# Swapping nanobody residues against SirA

The nanobody covers a surface made mostly of β-strands on the response regulator SirA from Alteromonadaceae, possibly one domain of the full protein. Hydrophobic side chains there lie among polar and charged ones. All structures and binding effects here are computed, and none is measured.

Target sequence: MSHKIDARGLKCPMPLLKLKLAVKKCQSGDNISLLVSDPASSIDVRRWANKMGYIVDTVKIDQTQTQIFVQI

Starting nanobody: EVQLQESGGGLVQAGGSLRLSCAASGSISRIYVMGWYRQAPGKQREVVAVIYDDGFTLYVDSVKGRFTISRDNAKNTVYLQMNSLKPEDTAVYYCNVRLRGRGFPEEWGKGTLVTVSS

In silico complex, binder last:
């Protein structure tokens, strides 16, 4: 299953909180695509996902857009 | 596996237009995100535009309002309409897909050159 979360314009900790809520609805192997604009949020999400053992990949689009792919 | 075939690149005058196409074949049901990246000489590859399987699109800010990504689901083909082209748009353009699967595997096209002359 794949979920998409557009959290552009939100600052830390809101993008991570949105991710955590979506994860509660997920099963192992599910994909989440999170879009952020706040650099601190990108760092927080990657740190948290790594701690949880999720696979994470990021793609920076430009100064205001980063895609974060998380696999549960 | 997914195979990608790009077309539509070429030489164009500044202010002109080009349309790129990328046809996907193979395990196409696995495709999660399709899009276009570009690499100018001496620069890193960058995202230009992506389209998700639900039709949601993203653009790098420098092309917003000039480029349009679209998808024909029946043909499994993504298009990039490039209008108001500028010399700084000169690059090799690569089609990319991200697939469902462990680690978000990717497939890349071979690239098509777009040259915009002033």
């Amino acid at each position: 299953m794949s979920h998409k979360i557009d959290a552009r314009g939100l600052k830390c900790p809101m993008p991570l909180l949105k991710l955590k809520l979506a994860v509660k609805k997920c099963q192992s192997g599910d994909n989440i695509s999170l879009l952020v604009s706040d650099p601190a949020s990108s760092i927080d999400v990657r740190r948290w996902a790594n701690k949880m053992g999720y696979i994470v990949d990021t793609v920076k689009i430009d100064q205001t857009q980063t895609q974060i792919f998380v696999q549960i | 596996e997914v195979q990608l075939q790009e077309s539509g690149g070429g030489l164009v005058q500044a202010g002109g237009s080009l349309r790129l196409s990328c046809a996907a074949s193979g395990s196409i049901s696995r495709i999660y995100v399709m899009g276009w990246y570009r690499q100018a000489p001496g620069k890193q590859r960058e995202v230009v535009a992506v389209i998700y399987d639900d039709g949601f699109t993203l653009y790098v800010d420098s092309v917003k309002g000039r480029f349009t990504i679209s998808r024909d689901n029946a043909k499994n083909t993504v298009y990039l309409q490039m209008n108001s082209l500028k010399p700084e748009d000169t690059a090799v353009y690569y089609c990319n897909v991200r697939l469902r699967g462990r680690g978000f595997p990717e497939e890349w096209g071979k690239g098509t050159l777009v040259t915009v002359s002033s």

Numbering runs sequentially along each chain, without an antibody scheme. Every swap is in the binder, and each variant is compared with the reference, the best design so far.

## Val50→Gln

Does this swap leave predicted binding better or worse? Better. In CDR2, valine only grazes target Gln67, whereas the longer, polar glutamine hydrogen-bonds to it. That bond probably outweighs binder Leu58 losing contact with the same residue. This variant becomes the reference.

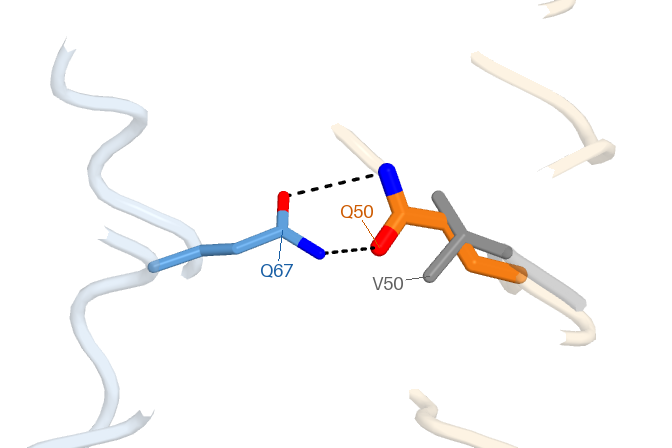
Val50→Gln beside target Gln67, with the old side chain gray, the new one orange and target residues blue. Throughout, dashed lines are the polar contacts of just the one model drawn; the discussion ignores those that don't recur across predictions.

## Tyr32→Met/Tyr52→Asp/Phe104→Ala

Is this variant predicted to strengthen or weaken binding? To weaken it. CDR1's Tyr32 touches target Ser2, His3, Ser33 and Phe69, while methionine reaches only Asn31. In CDR2, Asp52 gains a salt bridge to target Lys4 but loses tyrosine's hydrogen bonds to Ser33 and Gln67. CDR3's Ala104 keeps only target Phe69. The new charge pair apparently cannot repay these losses.

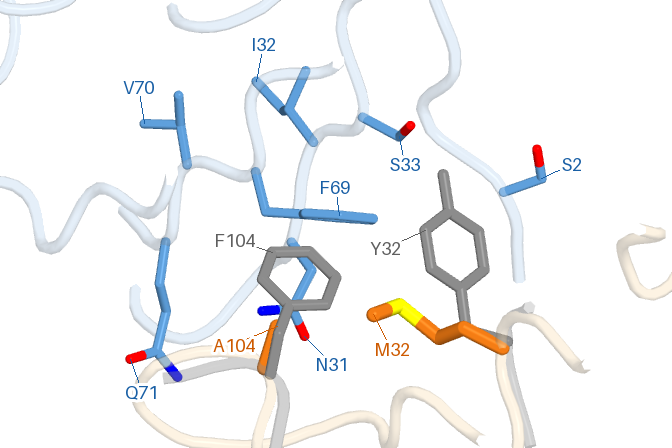
Tyr32→Met and Phe104→Ala near target Ser2, Asn31 and Phe69.

## Leu58→Lys/Tyr59→Phe/Gly101→Arg/Phe104→Arg

Could these swaps tighten the modelled hold? No, it is far looser, with no reliable placement. Charges replace CDR2's Leu58 and CDR3's Phe104, which lie against target Leu35 and Phe69. These greasy neighbours may suit charges poorly, though no swap is isolated.

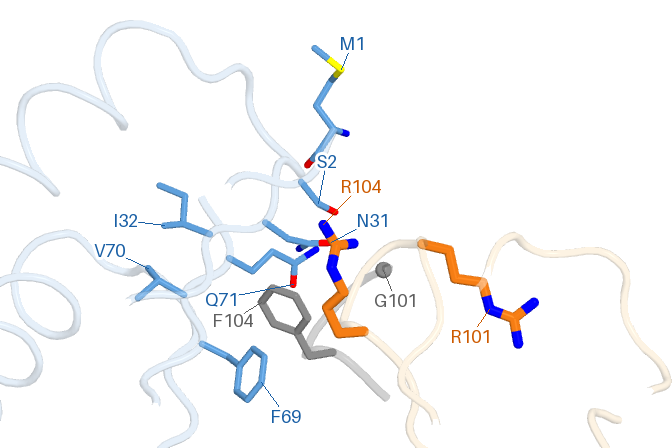
Phe104→Arg and Gly101→Arg, overlaid on the reference pose, near target Asn31, Phe69 and Gln71.

## Arg100→Leu/Gly101→Ala/Phe104→Asn

Is predicted binding better or worse after these CDR3 swaps? Better. Position 100 exchanges a hydrogen bond to target Ser2 for a backbone bond to Gln71. Ala101 keeps its backbone bond to target Gln71 but loses the one to Asn31, which Asn104 now hydrogen-bonds in place of phenylalanine's packing. Binder Tyr32 shifts from target His3 and Ser33 toward Asn31. The loop may fit these amides better, and all three swaps enter the reference.

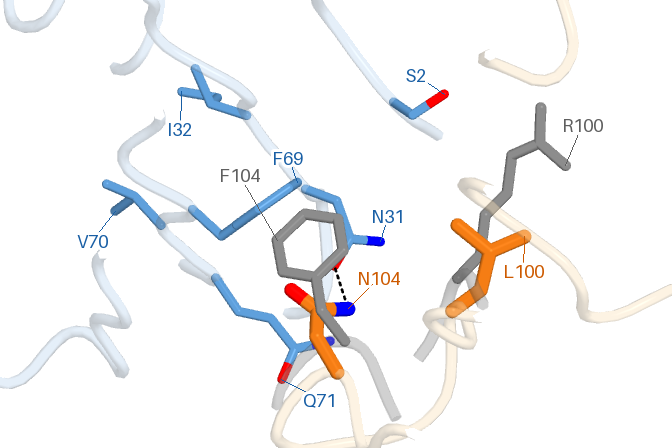
Phe104→Asn and Arg100→Leu near target Ser2, Asn31 and Gln71.

## Tyr32→Phe

Should this swap strengthen or weaken binding? Neither; predicted binding stays about the same. Without its hydroxyl, the ring retains target Ser2, Asn31 and Phe69 and adds Ile32 and Ser33. Binder Asp53 and Leu100 gain hydrogen bonds, yet no net benefit follows. The hydroxyl seems dispensable, and the reference stands.

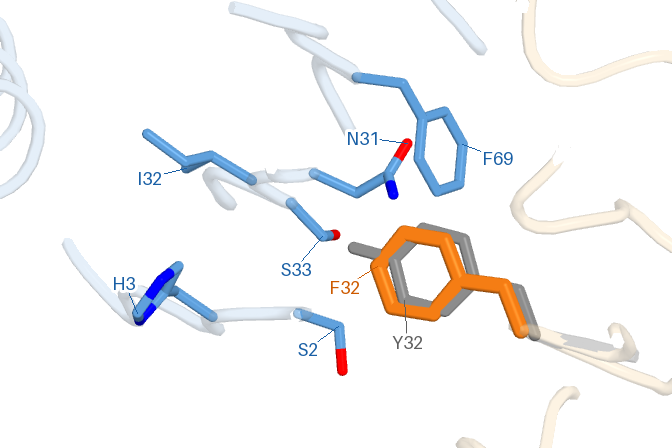
Tyr32→Phe among target Ser2, Asn31, Ile32, Ser33 and Phe69.

## Tyr32→Ser/Val33→Ala/Arg98→Lys/Leu100→Lys

Could this set give a tighter hold? No, the predicted hold is much looser and the pose uncertain. Binder Tyr32, Val33 and Arg98 all touch target Phe69, so shrinking them may uncover its ring. Lys98 preserves the charge that pairs with target Asp57, but that does not rescue this combination.

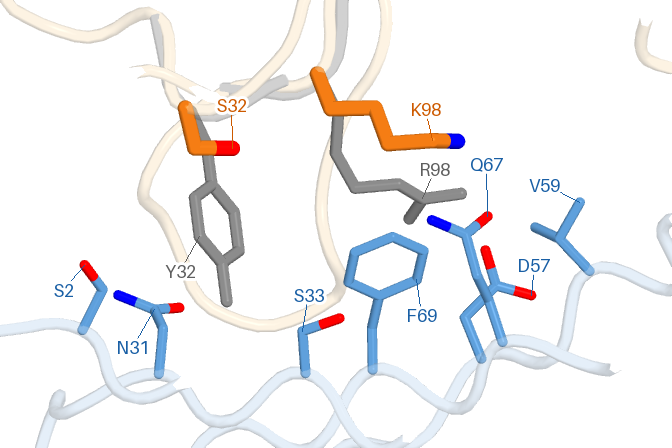
Tyr32→Ser and Arg98→Lys, overlaid on the reference pose, near target Asp57 and Phe69.

## Tyr52→Asn

Does modelled binding come out better or worse? Far worse, with no dependable pose. Tyr52 rests against target Lys4 and Ser33 and hydrogen-bonds to Ser33 and Gln67. Asparagine can also form hydrogen bonds, but probably lacks the reach and flat surface to do both jobs.

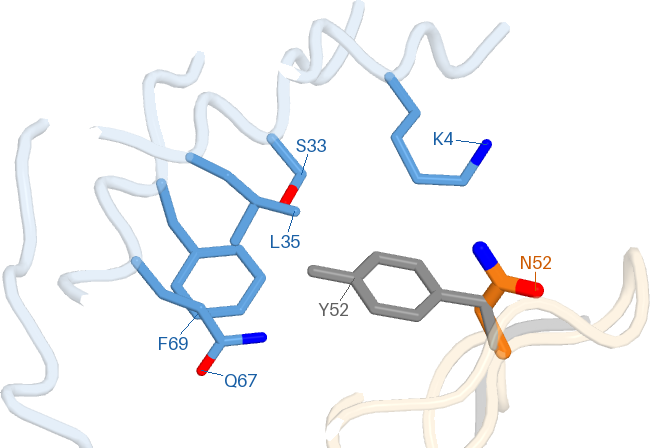
Tyr52→Asn, overlaid on the reference pose, near target Lys4, Ser33 and Gln67.

## Asp54→Trp/Leu100→Lys/Gly103→Ile

Is binding expected to strengthen or weaken? To weaken greatly, and no clear pose emerges. Tryptophan removes CDR2's salt bridge to target Lys4 and adds bulk. Branched Ile103 may distort the CDR3 backbone that, at positions 100 and 103, bonds to target Gln71. The causes cannot be separated.

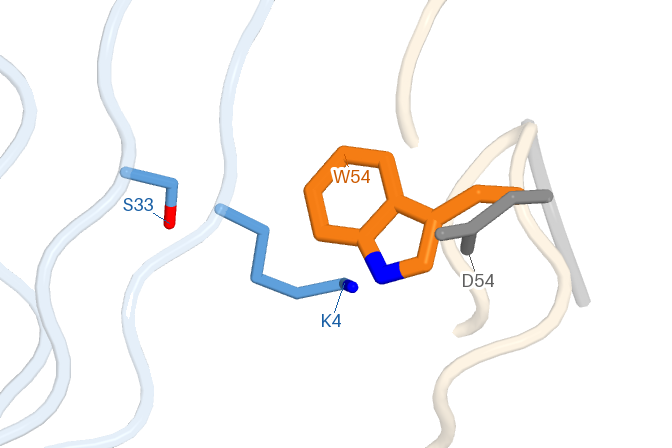
Asp54→Trp, overlaid on the reference pose, near target Lys4 and Ser33.

## Phe56→Val/Arg98→Gly/Asn104→Ile

Might the predicted grip tighten here? No, it loosens sharply, leaving the placement unresolved. Glycine cannot form CDR3's salt bridge to target Asp57, and isoleucine's side chain cannot hydrogen-bond to Asn31. CDR2's Val56 also offers target Lys4 and Leu35 less surface.

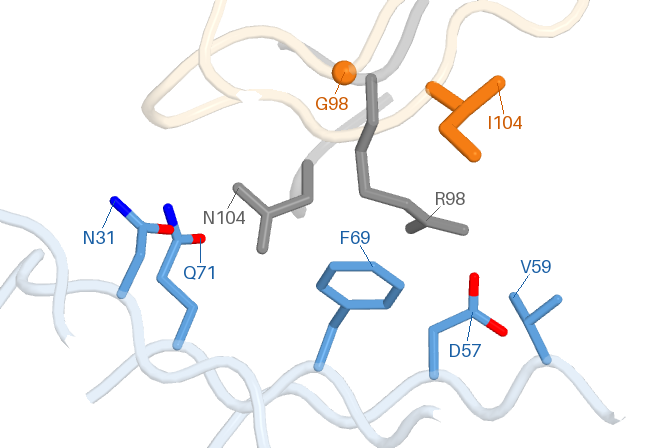
Asn104→Ile and Arg98→Gly, overlaid on the reference pose, near target Asn31 and Asp57.

## Tyr32→Phe/Gln50→Leu/Arg102→Ile/Gly103→Ala

Do these swaps make predicted binding better or worse? Far worse. Leu50 loses the hydrogen bond to target Gln67, and Ile102 leaves target Ile55, only brushing Gln71. Binder Tyr52 releases target Ser33, and Leu100 releases Gln71, although Ala103 keeps its backbone bond. Since Phe32 alone is neutral, suspicion falls on the other swaps or their combination.

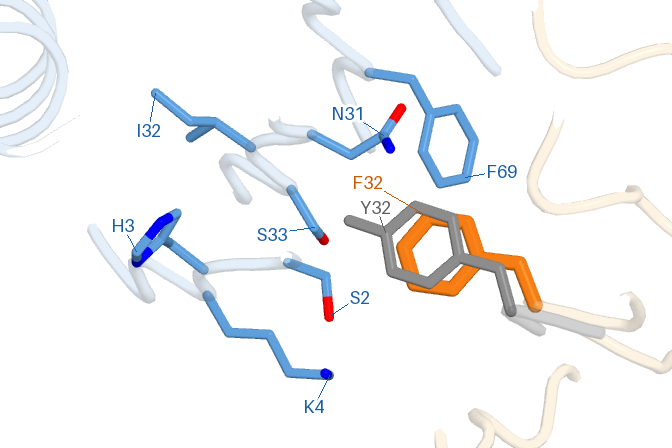
Tyr32→Phe near target Ser2, Asn31, Ser33 and Phe69.

## Tyr52→Arg/Leu58→Phe/Arg102→Ser

Is this variant predicted to bind more strongly or more weakly? Much more weakly, without a settled pose. Arg52 puts a positive charge where tyrosine lies against target Lys4, plausibly repelling it. Phe58 may crowd target Leu35 and Ile61, while Ser102 may fall short of Ile55.

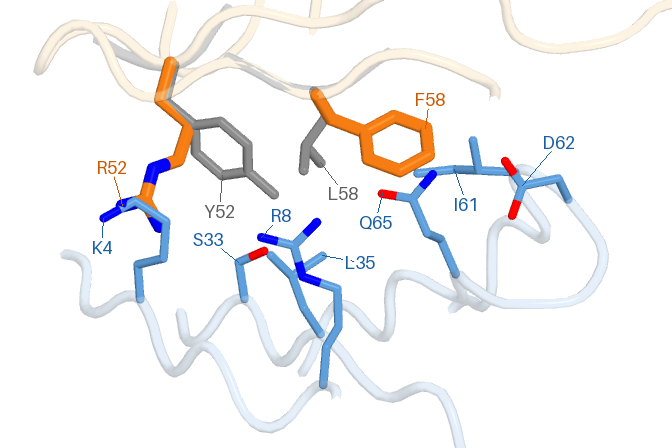
Tyr52→Arg and Leu58→Phe, overlaid on the reference pose, near target Lys4, Leu35 and Ile61.

## Phe56→Tyr/Leu58→Val/Arg98→Ala/Gly103→Ala

Could this combination hold the target more tightly? No, the computed hold is far looser and the orientation unclear. Three swaps are chemically modest, but Ala98 removes both the charge facing target Asp57 and the long chain against Phe69, making it a likely contributor.

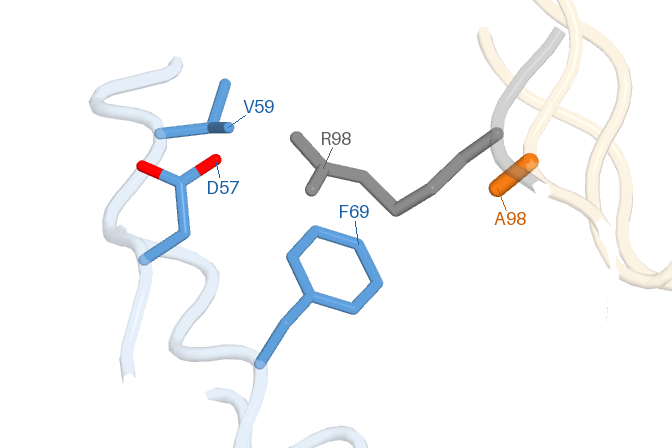
Arg98→Ala, overlaid on the reference pose, near target Asp57, Val59 and Phe69.

## Arg98→Phe

Does this swap leave predicted binding better or worse? Far worse, with no trustworthy pose. A ring could in principle lie against target Phe69, but it cannot pair with Asp57. This isolated swap suggests that bulk is no substitute for arginine's charge and shape.

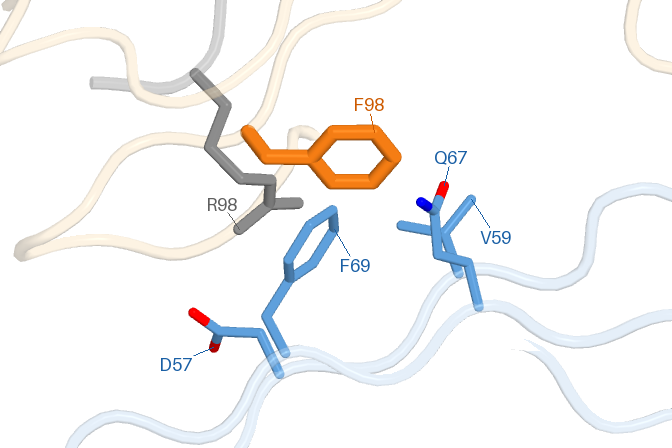
Arg98→Phe near target Asp57, Val59, Gln67 and Phe69.

## Phe56→Val/Tyr59→Arg/Arg98→Tyr/Arg102→Leu

Should modelled binding strengthen or weaken? It weakens severely, and the placement is uncertain. Tyrosine's hydroxyl cannot reproduce the salt bridge to target Asp57, which may be explanation enough. CDR2's Tyr59 bonds to target Gln65 through its backbone, so the contacts say little about that swap.

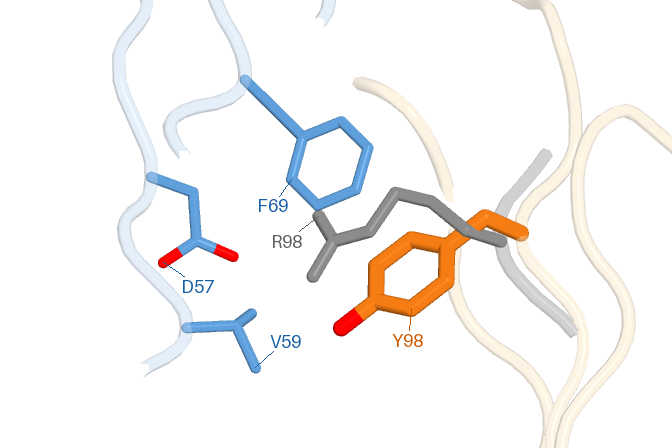
Arg98→Tyr, overlaid on the reference pose, near target Asp57, Val59 and Phe69.

## Phe56→Glu/Arg98→Phe/Leu100→Thr

Could these swaps firm up the predicted hold? No, it is much looser, with no convincing pose. Glu56 might pair with target Lys4, but would also sit beside hydrophobic Leu35. Phe98 is already very costly alone, obscuring the other swaps' effects.

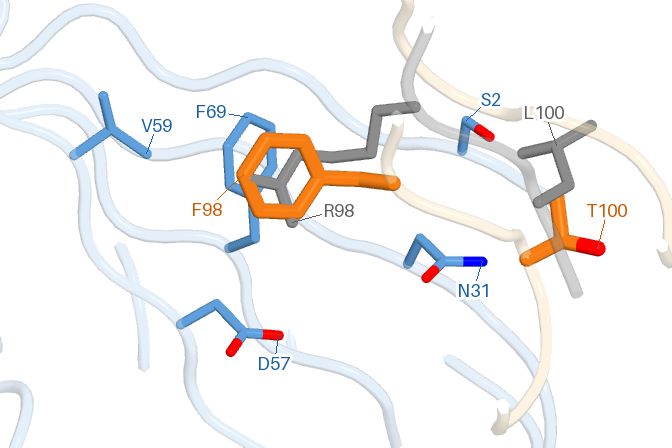
Arg98→Phe and Leu100→Thr near target Asn31, Asp57 and Phe69.

## Asn104→Phe

Is predicted binding better or worse with this ring restored? Neither; it looks about equal. Phenylalanine trades the hydrogen bond to target Asn31 for packing against Asn31, Phe69, Val70 and Gln71. Binder Tyr32 loses target Asn31, and Leu100 loses Gln71. The exchanges apparently balance, so Asn104 stays, though it probably does not explain the earlier CDR3 gain alone.

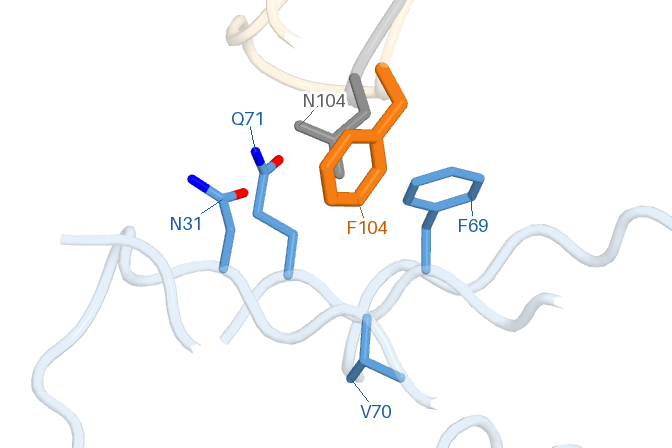
Asn104→Phe near target Asn31, Phe69, Val70 and Gln71.

## Tyr32→Ile/Phe56→Ile/Tyr59→Lys/Arg102→Asn

Is this set expected to strengthen or weaken binding? To weaken it greatly, leaving no reliable pose. Branched isoleucines replace flat rings that meet target Phe69 and Lys4, and Asn102 shortens the chain against target Ile55. Poorer fit is plausible, but no single swap can be blamed.

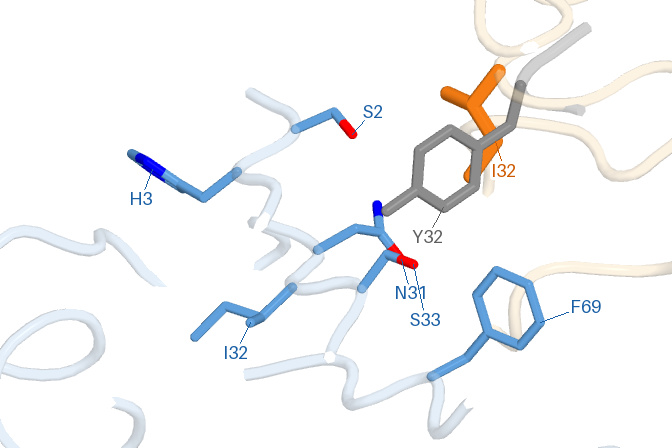
Tyr32→Ile, overlaid on the reference pose, near target Ser2, Asn31 and Phe69.

## Arg30→Ser/Tyr32→Phe/Asp54→Asn/Phe56→Met

Could this variant give a tighter hold? Yes, a tighter one is predicted. Phe32 spreads onto target Lys4, Ile32 and Ser33. Asn54 gives up the salt bridge but still touches target Lys4, while binder Asp53 takes over that bridge and hydrogen-bonds to Ser2. Met56 keeps target Lys4 and loses Leu35, and Leu100 gains a backbone bond to Asn31. Neither residue at CDR1 position 30 makes steady contact. Phe32 alone is neutral, so the gain may reflect a joint rearrangement around target Lys4. All four swaps are kept.

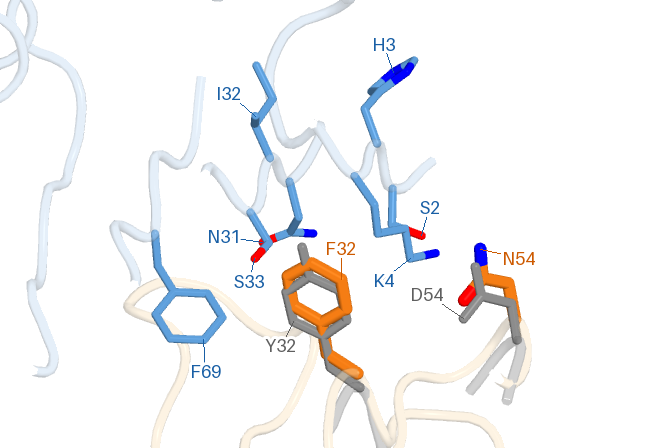
Tyr32→Phe and Asp54→Asn near target Ser2, Lys4, Ser33 and Phe69.

## What the target asks of a binder

The best design combines these four swaps with Val50→Gln and Arg100→Leu/Gly101→Ala/Phe104→Asn. It has a confidently modelled interface and is predicted to bind far better than the start.

Final nanobody: EVQLQESGGGLVQAGGSLRLSCAASGSISSIFVMGWYRQAPGKQREVVAQIYDNGMTLYVDSVKGRFTISRDNAKNTVYLQMNSLKPEDTAVYYCNVRLLARGNPEEWGKGTLVTVSS

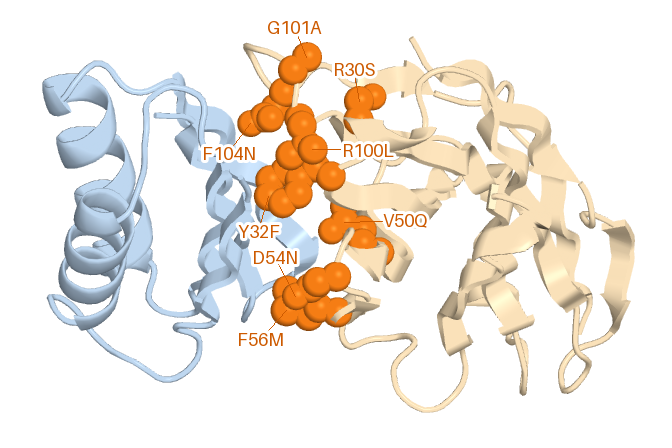
The final complex, with the target pale blue, the binder pale orange and side chains that differ from the start as orange spheres.

The predictions most clearly favor binder Arg98 against target Asp57 and Phe69, Tyr52 spanning target Lys4, Ser33 and Gln67, and Gln50 hydrogen-bonding to target Gln67. Each is supported by a single swap.

Evidence from combined swaps also favors an aromatic ring at binder position 32, an acidic partner for target Lys4, leucine at 58 against target Leu35 and Ile61, and a CDR3 backbone that bonds to target Gln71. Position 104 accepts asparagine or phenylalanine about equally.

The predictions argue against replacing Arg98 or Tyr52 and, less certainly, against stripping the ring from position 32 or placing charges beside the target's hydrophobic residues.